Student: The target is the DUF5067 domain-containing protein from Muribacter muris: MKLLKHIAAISLLVAFGAGNAYAETNTKKAENNKAVAAKKSTKSDQALKQFNKAFGIRLVGRSMTKDEAGNPVFVATYELENKSKQRIKAVHWIGGYSHNQQILFAQDFPLNFDPALKAKSKITVNINLPFDKIPEQARAVIADPNAEISVVNGAKRLEFSSKKVIEIK

The starting binder is a nanobody, numbered sequentially along its chain: QVQLVESGGGLVQPGGSLRLSCVDSRSIFSLLLMNWYRQAPGKERELVAALFNDGSTNYADSVKGRFTISRDNAKNTVYLQMRDLKPEDTAVYYCNLFDFRTREYTPWGQGTQVTVSS

Where does it sit?

Tutor: Binder F29, in CDR1, lies against a target helix around S44 and D45. Binder L32, L33 and F98 gather on the target's strand residue I103, CDR2 covers target S98, Q101 and V152, and CDR3 reaches target I94, A106 and D108. All structures and binding effects here are computed predictions, not measurements.

Student: Binder F29 rests on target S41, S44, D45 and L48. Is the F29Y variant an upgrade or a downgrade?

Tutor: A predicted downgrade, with no reliable pose. Tyrosine only adds a hydroxyl, and the contacts don't explain the loss.

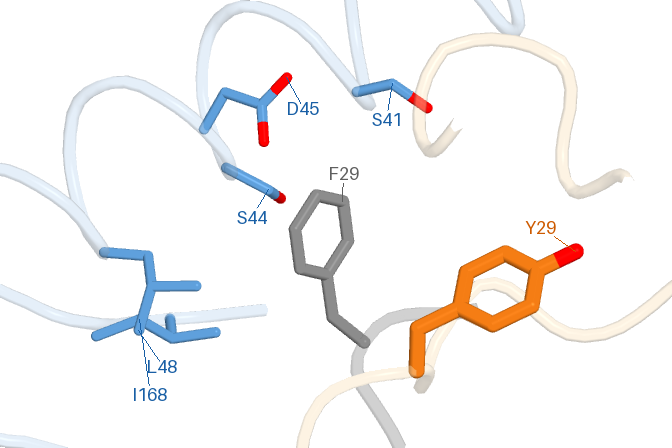
F29Y on the earlier pose near target S41, S44, D45 and L48, with the old side chain gray, the new one orange and target residues blue. Dashes in these pictures mark polar contacts in a single prediction; the text goes by what most predictions agree on, which may be fewer bonds.

Student: Binder L32 touches target I103. In CDR3, R103 bonds to the target's A106 backbone and pairs with D108, while Y105 hydrogen-bonds to target Q102 and the I103 backbone. Does L32K/R103P/Y105N tend to improve or spoil binding?

Tutor: It is predicted to spoil it badly, leaving the placement uncertain. Burying lysine, losing a salt bridge and shortening the tyrosine could each hurt, but their effects can't be separated.

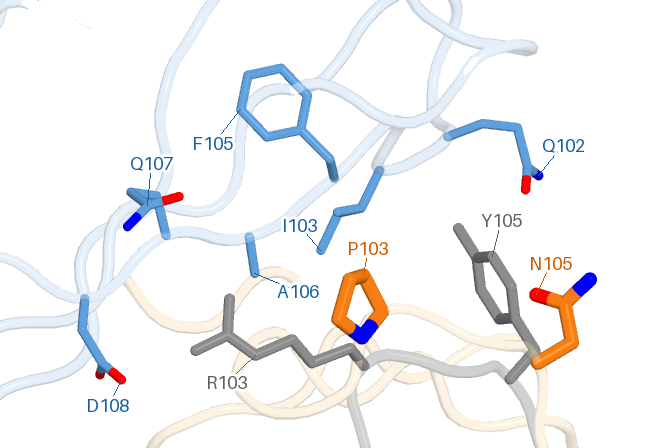
Y105N and R103P on the earlier pose, near target Q102, I103, A106 and D108.

Student: Binder F52, in CDR2, covers target S98, Q101 and V152. Assume F52L were introduced. Is binding predicted to drop?

Tutor: Yes, it is predicted to drop, and no dependable pose emerges. Leucine is hydrophobic too, but probably can't span that patch as a flat ring does.

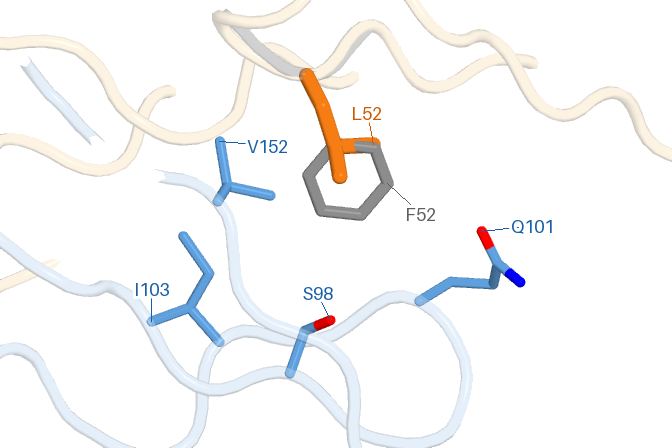
F52L on the earlier pose, near target S98, Q101 and V152.

Student: Binder F100, in CDR3, leans on target I94 and K156. Is F100Q an upgrade or a downgrade?

Tutor: A predicted upgrade, making it the best design so far. Q100 keeps target I94 and meets G154 instead of K156. A flexible, polar side chain may fit here more easily than a bulky ring.

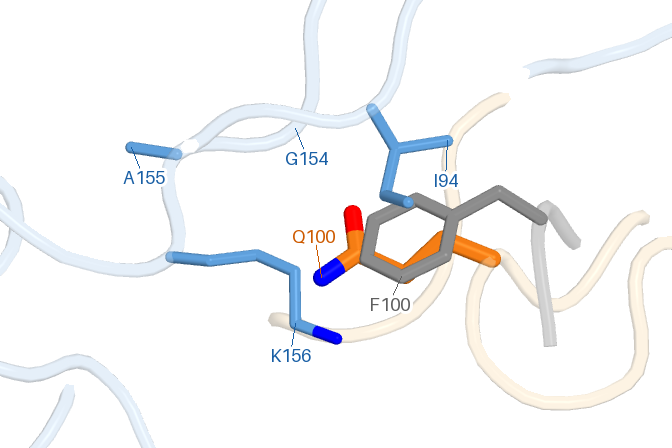
F100Q near target I94, G154 and K156.

Student: With Q100 kept, binder F29 touches target S44, D45 and L48. Binder N35 grazes target Q101 and Q102, and Y105 bonds to target Q102 and I103. Does F29Y/N35F/Y105Q help or harm?

Tutor: It is expected to harm binding greatly, with no convincing pose. A ring at 35 might crowd the target's glutamines, or Y105 might be missed; neither is tested alone.

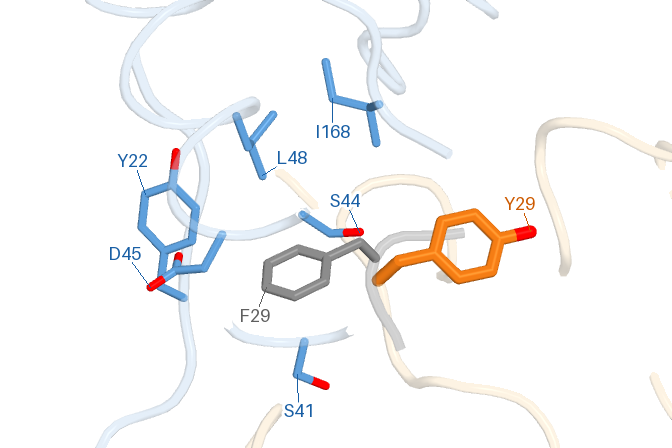
F29Y on the earlier pose, near target S44, D45 and L48.

Student: Binder F29 sits on the helix, L33 on target Q102 and I103, and F52 on target S98, Q101 and V152. With F29D/L33H/F52L, is binding predicted to drop?

Tutor: Yes, a drop is predicted, and the pose moves. D29 touches target S44 but lies near the like-charged D45. H33 retains only target I103, and L52 only V152. Repulsion and thinner packing plausibly both contribute.

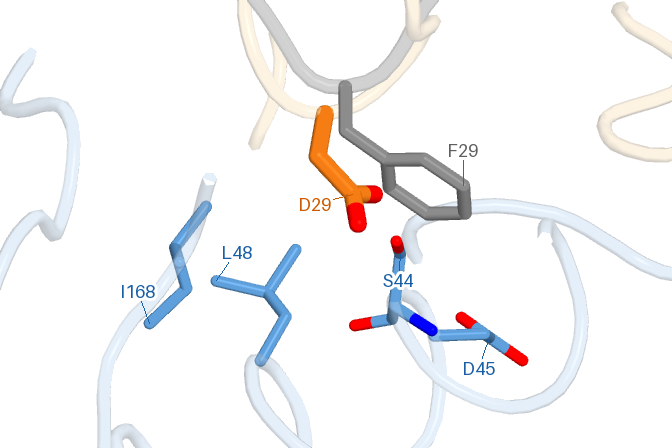
F29D near target S44, D45 and L48, with the old binder laid onto the new pose.

Student: Binder F29 still touches target S44, D45 and L48. In the Q100 design, is F29Y alone an upgrade or a downgrade?

Tutor: Neither; it is predicted to be a sideways move, and isn't kept. Y29 preserves those contacts and hydrogen-bonds to target D45, but the binder shifts and its F52 leaves target S98. Gain and loss may cancel.

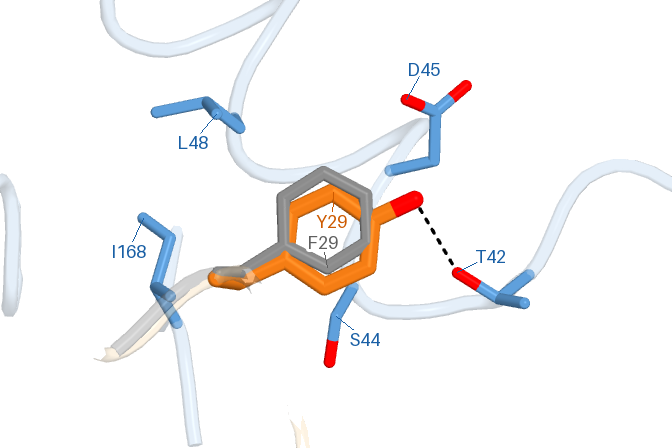
F29Y near target S44, D45 and L48, with the old binder laid onto the new pose.

Student: Binder L33 contacts target Q102 and I103, as does Y105, while D54 in CDR2 just brushes target V152. Does L33M/D54Y/Y105F improve or spoil binding?

Tutor: The prediction is that it spoils it severely, without a settled pose. Phenylalanine lacks Y105's hydrogen-bonding hydroxyl, and tyrosine adds bulk at 54, but the blame can't be assigned.

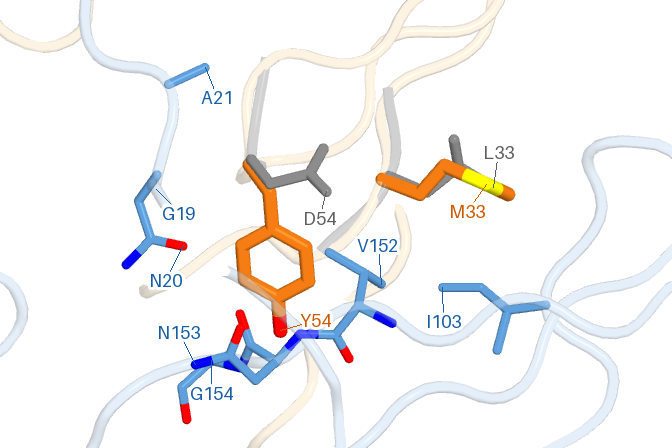
D54Y and L33M on the earlier pose, near target I103, V152 and N153.

Student: Binder L32 rests on target I103, and D54 skims target V152. Suppose we make L32I/D54E. Does predicted binding fall?

Tutor: Yes, it is predicted to fall steeply, and the pose becomes unreliable. Both replacements preserve chemical character, so shape may matter: isoleucine branches earlier and glutamate reaches farther.

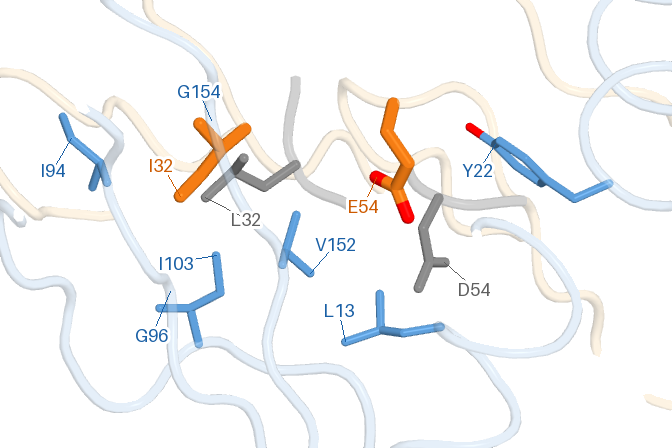
L32I and D54E near target I103 and V152.

Student: Besides L32 on target I103, binder N53 bonds to the target's N153 backbone, and R103 touches target A106 and pairs with D108. Is L32V/N53S/R103N an upgrade or a downgrade?

Tutor: A large predicted downgrade, with no trustworthy placement. Every side chain shortens, and asparagine can't form the salt bridge. Losing that charge is one plausible cause.

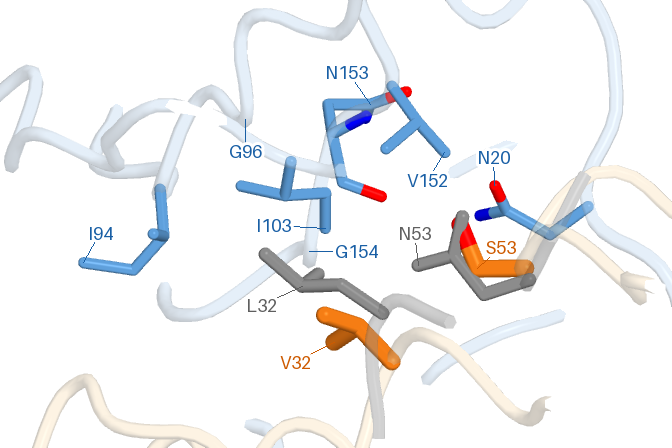
L32V and N53S on the earlier pose, near target I103, V152 and N153.

Student: Binder F52 still spans target S98, Q101 and V152. Does F52L help or harm with Q100 present?

Tutor: It is predicted to harm binding, this time greatly, and again the pose is unresolved. That strengthens the inference that this patch needs a broad side chain.

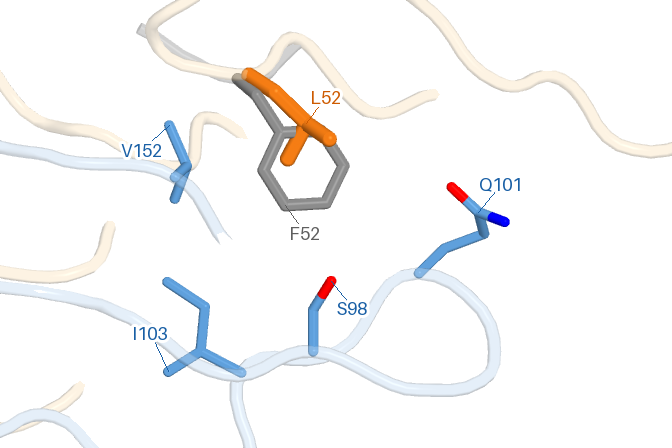
F52L on the earlier pose, near target S98, Q101 and V152.

Student: Binder D54 makes only glancing contact with target V152. If D54L is introduced, is binding predicted to drop?

Tutor: Yes, a sharp drop is predicted, with no clear pose. So small a contact doesn't explain it. Aspartate may support the CDR2 turn, which would also fit the results for variants carrying tyrosine or glutamate there.

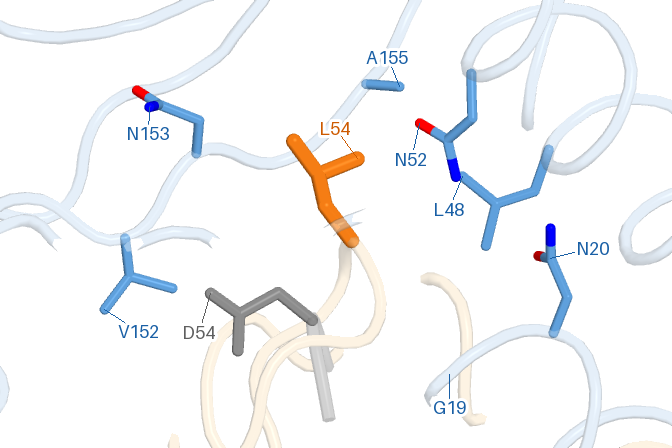
D54L near target V152 and N153.

Student: Binder F52 covers target S98, Q101 and V152, N53 bonds to the target's N153 backbone, and Q100 touches target I94 and G154. Is F52W/N53T/Q100S an upgrade or a downgrade?

Tutor: A predicted upgrade, and it becomes the best design so far. W52 keeps the ring's contacts and adds target I103, T53 trades the backbone bond for packing on target V152, and S100 retains target I94. As the pose shifts, binder F29 leaves target L48, and binder Y37 and Y105 lose their bonds to target Q102. Wider aromatic coverage may outweigh those losses, though no single replacement can take the credit.

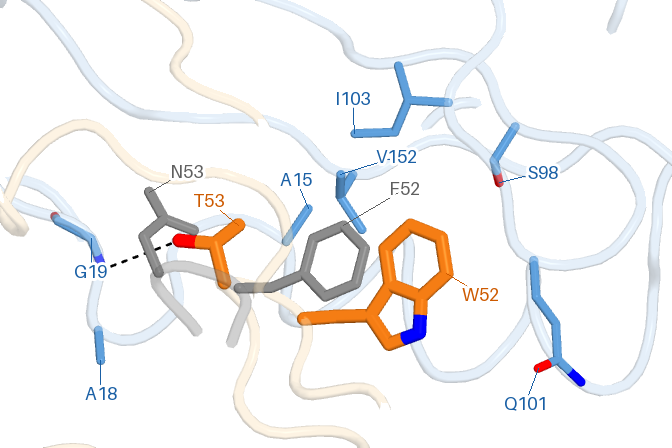
F52W and N53T near target S98, Q101, I103 and V152.

Student: In that design, binder S100 touches target I94. Does S100F improve or spoil binding?

Tutor: It is expected to spoil it badly, leaving no credible pose. Phenylalanine also trails glutamine here, so a bulky ring probably fits poorly despite the hydrophobic neighbor.

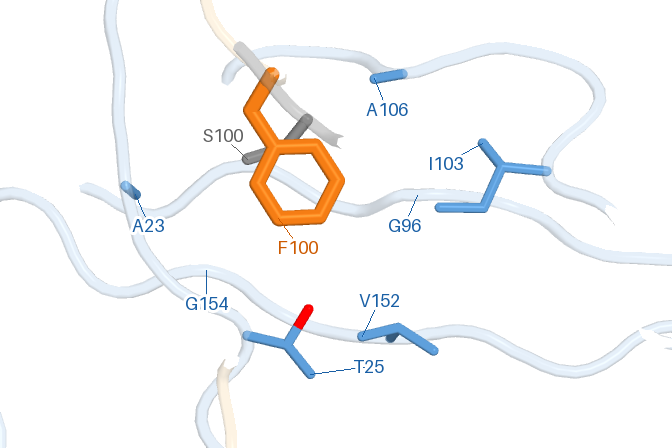
S100F near target G96, A106, V152 and G154.

Student: Binder F29 now touches only target S44, while R103 contacts target A106 and pairs with D108. Assume F29Y/R103K. Is binding predicted to drop?

Tutor: No, it's predicted to rise, giving a new best design so far. In a shifted pose, Y29 lies along target S41, S44 and D45, hydrogen-bonding to the S41 backbone and to D45. K103 keeps target A106 and the salt bridge, and also reaches target I94. Since F29Y alone is predicted worse or level in earlier designs, any benefit probably depends on its surroundings, and lysine may account for the gain.

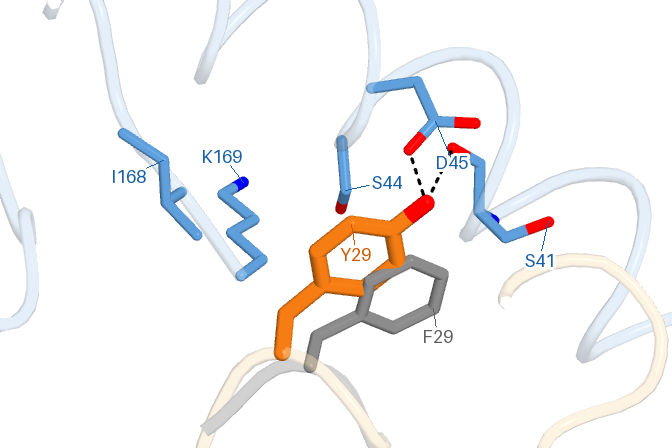
F29Y near target S41, S44 and D45, with the old binder laid onto the new pose.

Student: From there, binder Y29 bonds to target S41 and D45, K103 meets target I94, A106 and D108, and Y105 bonds to the target's I103 backbone. Is Y29L/K103R/Y105F an upgrade or a downgrade?

Tutor: A large predicted downgrade, with the placement uncertain. Arginine serves in earlier designs, so the two lost hydroxyls are likelier causes, though neither is isolated.

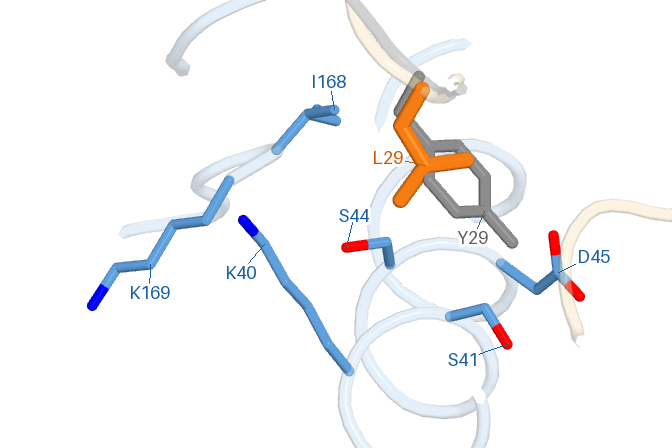
Y29L on the earlier pose, near target S41, S44 and D45.

Student: Which design is best overall?

Tutor: The one carrying F29Y/F52W/N53T/F100S/R103K relative to the start. It has a confidently modelled interface and far better predicted binding: QVQLVESGGGLVQPGGSLRLSCVDSRSIYSLLLMNWYRQAPGKERELVAALWTDGSTNYADSVKGRFTISRDNAKNTVYLQMRDLKPEDTAVYYCNLFDSRTKEYTPWGQGTQVTVSS

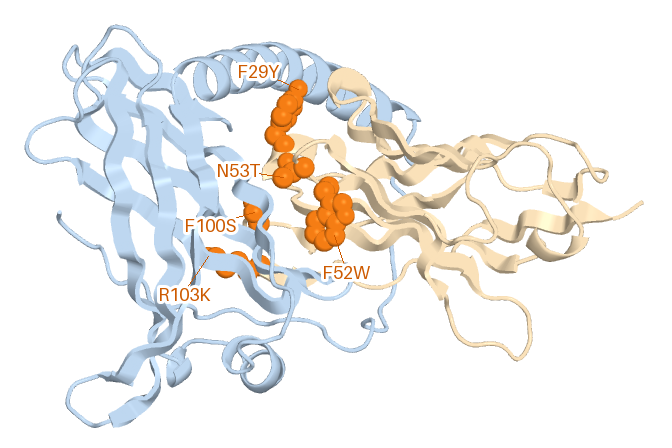
The final complex, with the target pale blue, the binder pale orange and side chains that differ from the start as orange spheres.

Student: So what does this target want from a binder?

Tutor: The predictions favor hydrophobic cover around target I103, supplied by binder L32, L33 and F98, and a broad aromatic at binder 52 spanning target S98, Q101 and V152, with T53 alongside. They favor a smaller polar residue at binder 100 beside target I94, and a positive charge at binder 103 facing target D108. In the final setting, binder Y29 and framework N73 hydrogen-bond to target D45, while binder Y105 bonds to the target's I103 backbone.

They disfavor leucine at binder 52, phenylalanine at 100 and replacing D54, however slight its contact looks. An acid at binder 29, loss of the charge at 103 and replacements of L32, L33 or Y105 also look risky, though that evidence comes only from combined replacements.